User: How does this starting nanobody sit on its target, the UPF0102 protein SAMN05216518_1239 from Bacteroidota?

Target: MAEHNRIGNEGEDAAVDYLVRLGYDILHRNWRFGHYELDIVAYDPDDKKVAVIEVKTRSTIDFGNPEDAVTEGKIRRIVSATDAYINEYDVDEDVRFDVMSVVKSSDSGWKICHIKDAFFPPLWE

Starting binder: QVQLQESGGGLVQAGGSLRLSCAASGSTFRIISYDWDRQAPGKQRELVATINNDGITQYADSVKGRFTISRDNAKNTVYLQMNSLKPEDTAVYYCNAEQMIAILSFENYWGQGTQVTVSS

Predicted starting complex, target first:
């Protein structure tokens, strides 16, 4: 298995553990529907919202490469996947779009930042 | 662009205390974490302490129980309270801020550093 895949899986596990310790209910991980994919879908009991959370895992090896690329296209794919998710599970709660930054700081340690309301769906006119 | 300015360094006797400050200015929206690093002469820069946007902290083993990182988001300022200082803590201390500049895109900014010298 490639090293990138192991670090990404461990980073997502660390993100889930972080959320669970803050009291979130994890609804789905790596949800797939056709071409759609969502990293983490969780319920935030304090805000009473379903959080759709994109996870970015990094290591010290990754610091040498620019991470451009989050495009309006990525936002639209996440929003479309979320619409499919809402329909599949009849979600009544308000939805929030979050980002988690996960950086490996030691063999067993992670620096984790959770950014609530990181982006919003584009308005359609 | 984020600009960082450290202050509070100086000369102190072993066992003493100092409080470092780092003020962030410029485009400070979505700073997601602050770090304090240090670099002693002839050594590699090392992480001393970090604080994320939820206020969760992490420390190097060599400073646990002696140093405390904190932040004041209203002032865009991070602090390092250093107690029970040892000569081994002598270094230039650097502030770092990490900012989410776009969705899933991050940039780091560094201050100029402030000298801490601990005499025996």
């Amino acid at each position: 298995m490639a090293e990138h895949n192991r670090i990404g899986n461990e980073g997502e596990d660390a993100a889930v553990d972080y959320l669970v310790r803050l009291g979130y209910d994890i609804l789905h991980r790596n949800w797939r529907f056709g071409h759609y994919e969502l990293d983490i879908v969780a319920y935030d009991p304090d805000d009473k919202k379903v959080a759709v959370i994109e996870v970015k895992t990094r290591s010290t090896i990754d610091f040498g490469n620019p991470e451009d690329a989050v495009t309006e296209g990525k936002i639209r794919r996440i929003v479309s996947a979320t619409d499919a998710y809402i329909n599949e599970y009849d979600v009544d709660e308000d939805v929030r779009f979050d980002v988690m930054s996960v950086v490996k700081s030691s063999d067993s340690g992670w620096k984790i930042c959770h950014i609530k309301d990181a982006f919003f769906p584009p308005l359609w006119e | 662009q984020v600009q960082l300015q450290e202050s509070g360094g100086g000369l102190v006797q072993a066992g003493g205390s100092l409080r470092l400050s780092c003020a962030a200015s410029g485009s400070t929206f979505r700073i997601i974490s602050y770090d304090w690093d240090r670099q002693a002469p002839g050594k590699q820069r090392e992480l001393v302490a970090t604080i994320n946007n939820d206020g969760i902290t992490q420390y190097a083993d060599s400073v646990k129980g002696r140093f405390t990182i904190s932040r004041d988001n209203a002032k865009n300022t991070v602090y390092l309270q250093m107690n029970s200082l040892k000569p081994e803590d002598t270094a230039v201390y650097y502030c770092n801020a990490e900012q989410m500049i776009a969705i899933l895109s991050f940039e780091n900014y560094w201050g100029q550093g402030t000298q801490v010298t601990v005499s025996s």

Advisor: All structures and effects here come from computer prediction, and none is confirmed by experiment. The nanobody is numbered sequentially along its chain.

Its CDR1 and CDR2 loops lie along the target strand from W110 to I115 and reach the helix residue Y18. Binder S33, D35 and E98 surround target K111. In CDR3, binder M100, I103, L104 and F106 cover a surface running from target R58 and V99, on strands, to I75, on a helix.

User: What happens with N53->V and S105->T?

Advisor: Binder N53 hydrogen-bonds to the backbone of target H114, while binder S105 has no stable partner. The predicted effect is negative, so the starting design remains the current lead. V53 cannot make that bond, T105 only grazes target D68, and binder N52 loses its hydrogen bonds. Despite gains elsewhere, disturbed CDR2 bonding may be the cost, though neither substitution is isolated.

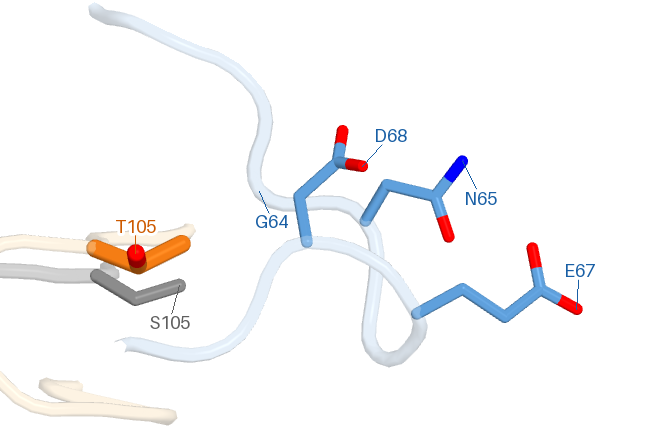
S105->T near target N65, E67 and D68, with the old side chain gray, the new one orange and target residues blue. Here and below, any dashes link polar atoms that lie close in one sampled model; a bond that most other predictions lack is treated as absent in the text.

User: What about D35->L, I56->L and L104->R?

Advisor: D35 forms a salt bridge with target K111, I56 rests on Y18, and L104 meets K56, V70 and V99. This design is much less likely to bind, by the model. L35 touches target I61, L56 keeps Y18, and R104 pairs with E54 but sits near the positive K74. The lost K111 bridge and the new repulsion may both contribute.

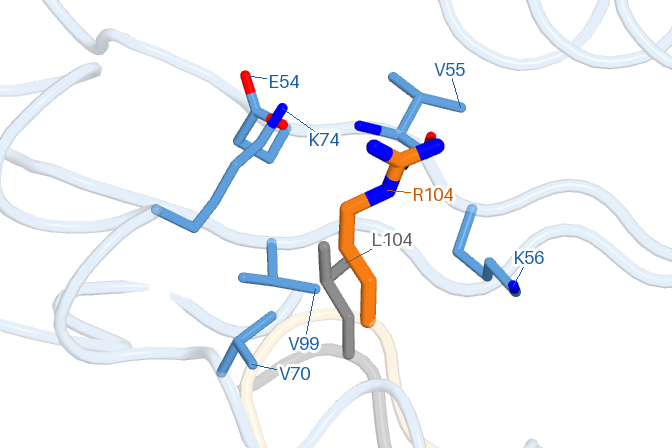
L104->R among target E54, K56, V70, K74 and V99.

User: And I103->F?

Advisor: I103 touches target V70, I75 and F119. The substitution is expected to help, and this design becomes the current lead. F103 keeps target I75 and F119 and adds E54, T71, K74, I78 and V99. The larger ring probably fills the space between helix and strands more completely.

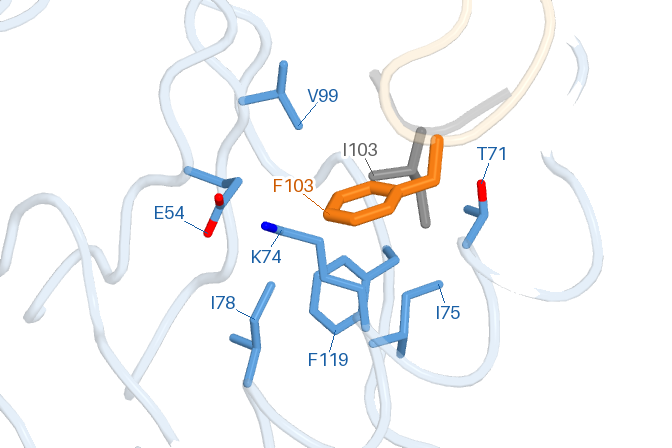
I103->F with target E54, I75, I78, V99 and F119.

User: How does F103->M compare?

Advisor: F103 spans the target pocket around I75, I78 and V99. The predicted effect is negative, so phenylalanine stays. M103 reaches target E54, V70, I75 and F119 but misses I78 and V99, suggesting that a slim, flexible chain fills the pocket less well.

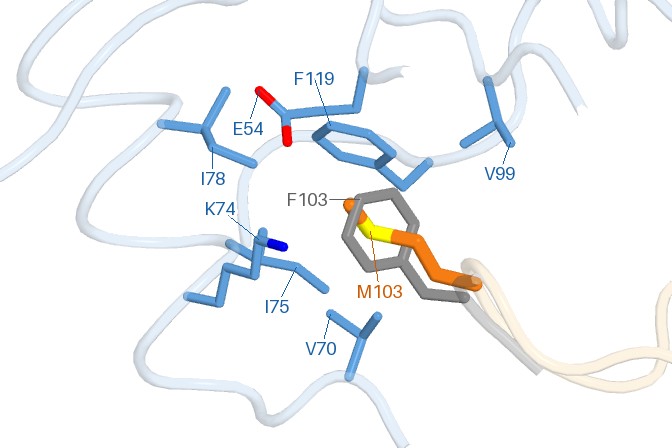
F103->M with target V70, I75, I78, V99 and F119.

User: What does S33->E do?

Advisor: S33 hydrogen-bonds to target K111. Glutamate is expected to hurt badly, even though it forms a salt bridge with K111 and lies against C113. The site may be too tight for it, or burying another charge may cost more than the bridge returns.

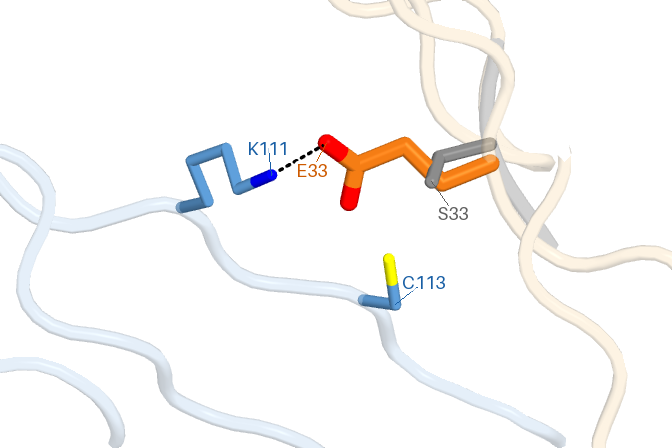
S33->E beside target K111 and C113.

User: And S33->K?

Advisor: This replaces the same serine bonded to target K111, and the predicted effect is strongly negative. K33 presses against K111 and C113, bringing positive charges together. Since both charges fare poorly, serine's small size and neutrality probably matter.

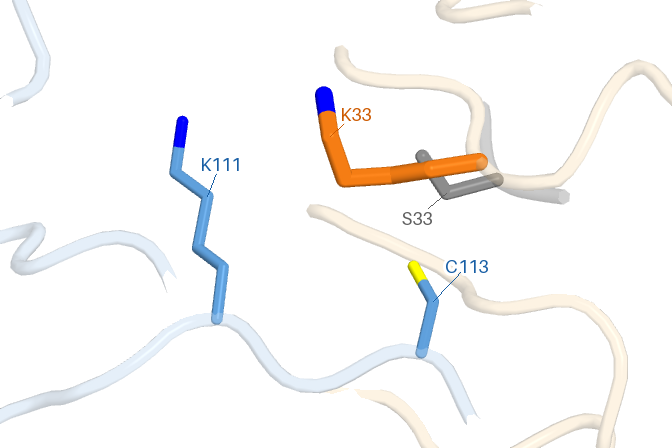
S33->K beside target K111 and C113.

User: What comes of N52->Y, E98->W and F106->W?

Advisor: N52 hydrogen-bonds to target Y18 and the I112 backbone, E98 pairs with R58 and K111, and F106 lies on K56, R58 and S101. Binding is far less likely, by the model. No reliable placement emerges, so the new contacts are unknown. Crowding by the larger rings is plausible, but none can be singled out.

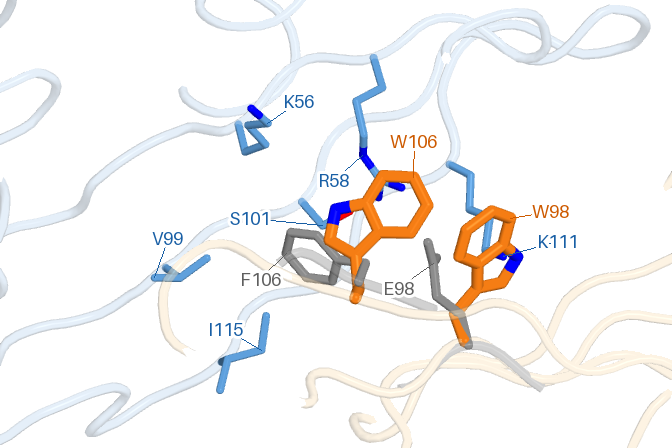
F106->W and E98->W, overlaid on the earlier design's pose, near target K56, R58, S101 and K111.

User: What about N52->Q alone?

Advisor: N52 links target Y18 and the I112 backbone. Lengthening it is expected to hurt greatly. Q52 keeps both bonds and touches target C113, but binder R30, N53 and D54 lose hydrogen bonds to target D117, H114 and Y18, respectively. The extra methylene may push these residues out of position.

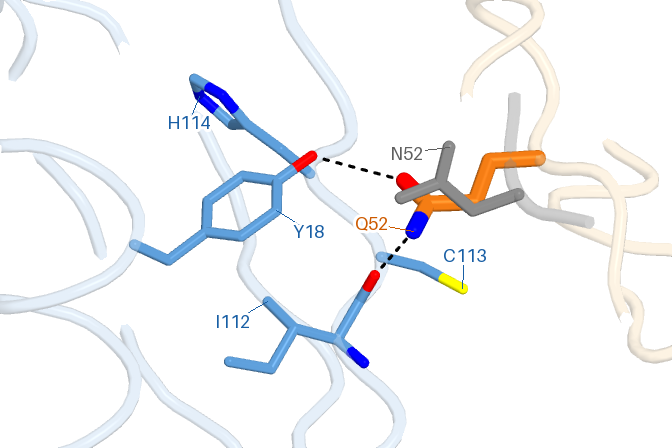
N52->Q with target Y18, I112, C113 and H114.

User: How do T57->I, M100->F and S105->Q fare?

Advisor: T57 has no lasting contact, M100 touches target V99, I115 and A118, and S105 brushes N65. The predicted effect is positive, and all three enter the current lead. I57 still has no partner, F100 rests on target I115 and A118, and Q105 meets N65 and hydrogen-bonds to D68. Binder R30 and F106 also gain hydrogen bonds, to target K116 and N65. Both the ring and the added bonds could contribute.

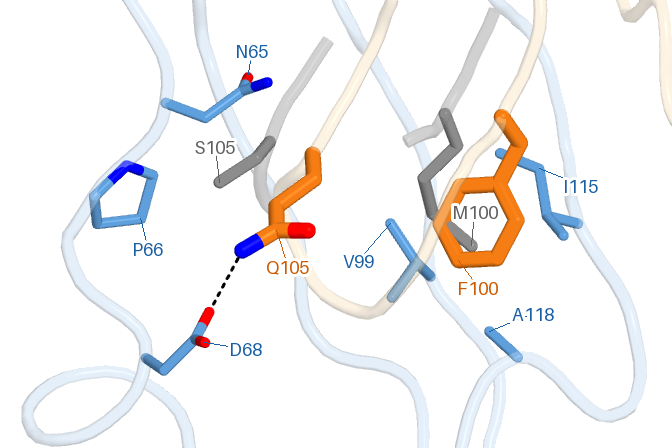
M100->F and S105->Q with target N65, D68, I115 and A118.

User: What about T28->I with Q105->K?

Advisor: T28 has no stable contact, while Q105 touches target N65 and bonds to D68. This design is more likely to bind, by the model, and becomes the current lead. K105 keeps target N65 and forms a salt bridge with D68. Charge pairing with this acidic loop is the likelier explanation, although I28, which finds no partner, could act indirectly.

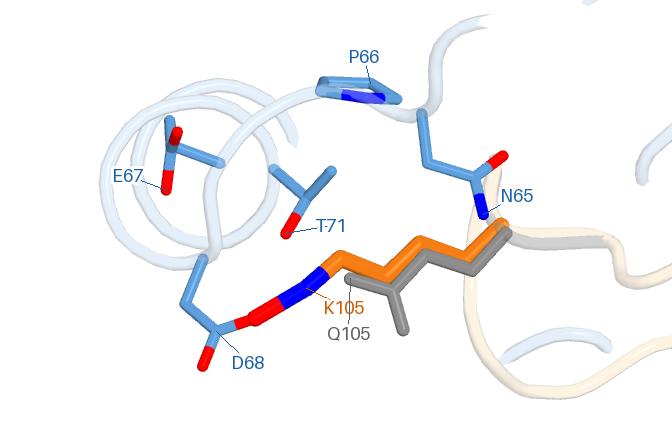
Q105->K beside target N65, E67 and D68.

User: What happens with F100->M?

Advisor: F100 lies on target I115 and A118. Restoring methionine has a strongly negative predicted effect. M100 keeps both and adds target V99, while elsewhere some contacts appear and others vanish, including binder L104 with target K56 and binder K105 with target N65. This isolates phenylalanine as valuable in the current lead, though the contacts do not clearly explain why.

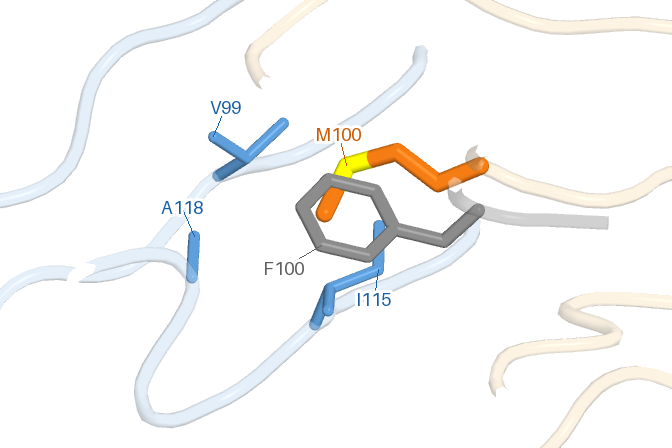
F100->M with target V99, I115 and A118.

User: And E98->R, F100->Y and K105->S?

Advisor: E98 pairs with target R58, F100 covers I115 and A118, and K105 engages N65 and D68. Together the substitutions are expected to hurt severely. R98 hydrogen-bonds to target S101, Y100 keeps its packing and bonds to the A118 backbone, and S105 only skims D68. The new hydrogen bonds probably cannot make up for the lost salt bridges.

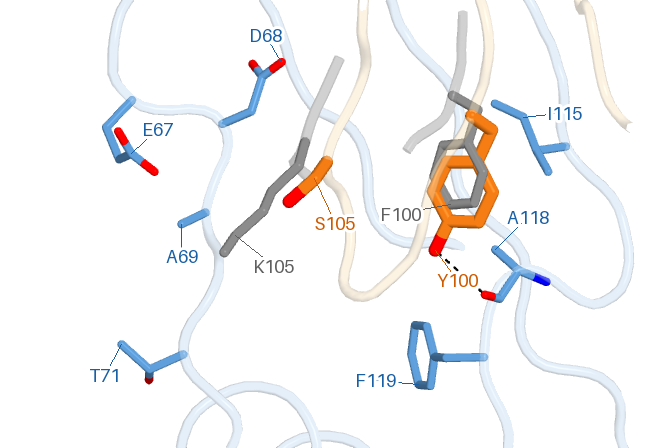
K105->S and F100->Y near target E67, D68, I115 and A118.

User: What does F106->L do?

Advisor: F106 sits against target R58, S101 and I115, and its backbone bonds to N65. With leucine, the design is much less likely to bind, by the model. L106 scarcely reaches target S101 and I115, and binder K105 loses its packing against D68. A broad, flat ring seems to span this surface better and may steady the loop.

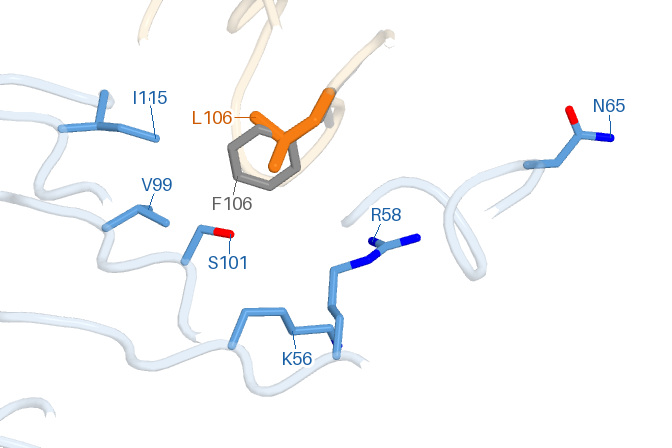
F106->L with target R58, N65, S101 and I115.

User: How about N52->L and K105->H?

Advisor: N52 bonds to target Y18 and I112, and K105 touches N65 and pairs with D68. The predicted effect is strongly negative, and the complex has no dependable arrangement. Leucine's side chain cannot hydrogen-bond and histidine is mostly uncharged at neutral pH, so either could be responsible.

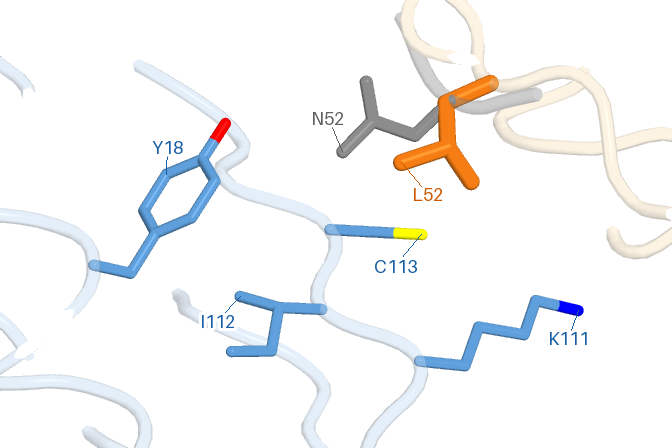
N52->L near target Y18, K111, I112 and C113.

User: And L104->Y?

Advisor: L104 contacts target K56 and V99. Tyrosine is expected to hurt. It hydrogen-bonds to target E54 and touches K56 and K74, but leaves V99. Arginine here also gives up V99, so nonpolar contact with that residue may be worth more than a polar link to E54.

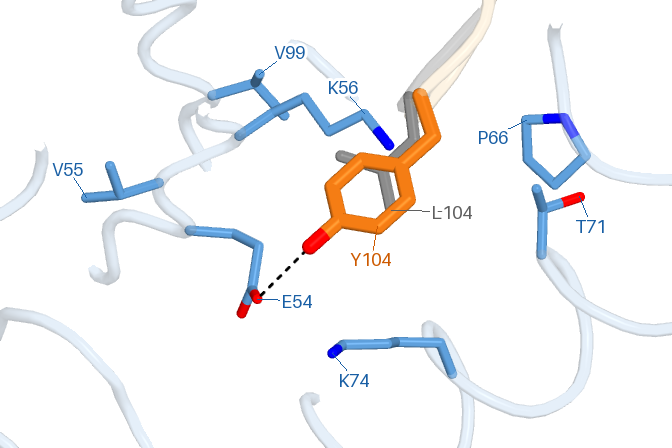
L104->Y among target E54, K56, K74 and V99.

User: What comes of Y59->R, F103->L and K105->E?

Advisor: Y59 grazes target D107, F103 fills the pocket around I75, and K105 pairs with D68. By the model, this design is far less likely to bind. R59 has no stable partner, L103 only brushes target T71 and I75, and E105 lies against the similarly charged E67. An emptied pocket and repulsion probably share the blame.

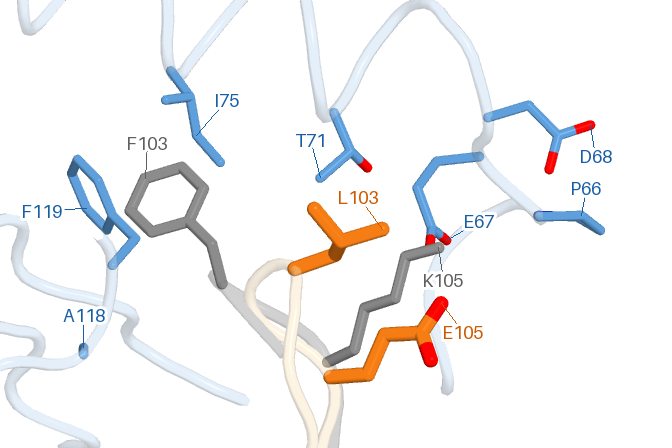
F103->L and K105->E near target E67, D68, T71 and I75.

User: What about N52->S?

Advisor: N52 bonds to target Y18 and the I112 backbone. Shortening it is expected to hurt greatly, and the binder's placement becomes uncertain. Serine may be too short to reach both partners. With glutamine also faring poorly, the site appears to need asparagine's length as well as its amide.

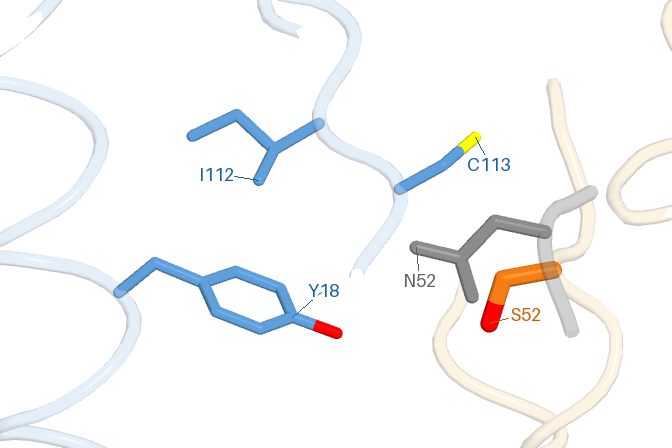
N52->S near target Y18, I112 and C113.

User: And F100->Y, F103->S and F106->Y?

Advisor: F100 covers target I115 and A118, F103 occupies the I75 pocket, and F106 meets R58, S101, I115 and N65. The predicted effect is strongly negative. Y100 adds a bond to the target A118 backbone, S103 merely grazes A118, and Y106 retains only R58 and I115. Losing the ring at 103 is a likely cause, though the tyrosines may contribute.

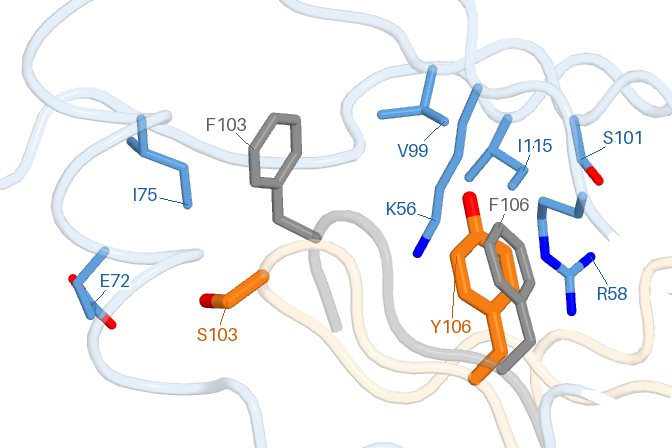
F106->Y and F103->S near target R58, I75, V99, S101 and I115.

User: Which design comes out best, and what does this target want from a binder?

Advisor: The best carries T28->I, T57->I, M100->F, I103->F and S105->K, and is far more likely to bind than the start, by the model, with a confidently predicted interface.

Final binder: QVQLQESGGGLVQAGGSLRLSCAASGSIFRIISYDWDRQAPGKQRELVATINNDGIIQYADSVKGRFTISRDNAKNTVYLQMNSLKPEDTAVYYCNAEQFIAFLKFENYWGQGTQVTVSS

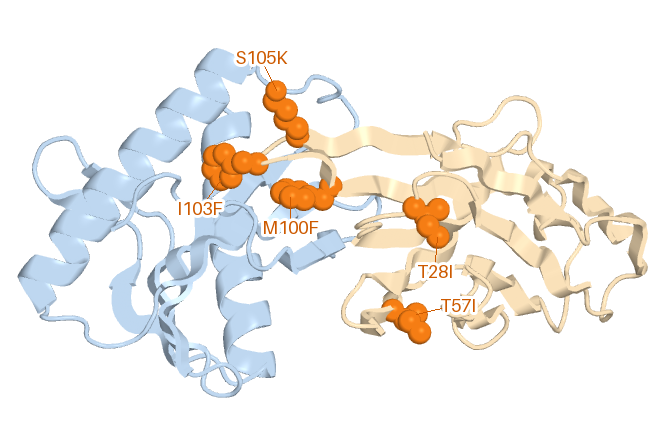
The whole final complex, with the target pale blue, the binder pale orange and side chains that differ from the start as orange spheres.

The predictions favor precisely sized polar residues in CDR1 and CDR2: binder N52 linking target Y18 and I112, and a small, neutral S33 beside target K111. Binder D35 and N53 also appear worth keeping, though they are changed only in combinations.

In CDR3, they favor phenylalanine at 100 against target I115 and A118, at 103 in the pocket of I75, I78, V99 and F119, and at 106 over R58 and S101, with leucine at 104 against V99. Evidence from combined substitutions also supports an acidic 98 facing target R58 and a basic 105 facing D68. Binder I28 and I57 have no demonstrated role.

They disfavor resizing binder N52, putting a charge at 33, replacing those CDR3 rings with smaller or more flexible chains, and placing like charges together. An added hydrogen bond or salt bridge is not expected to help when it comes at the expense of fit.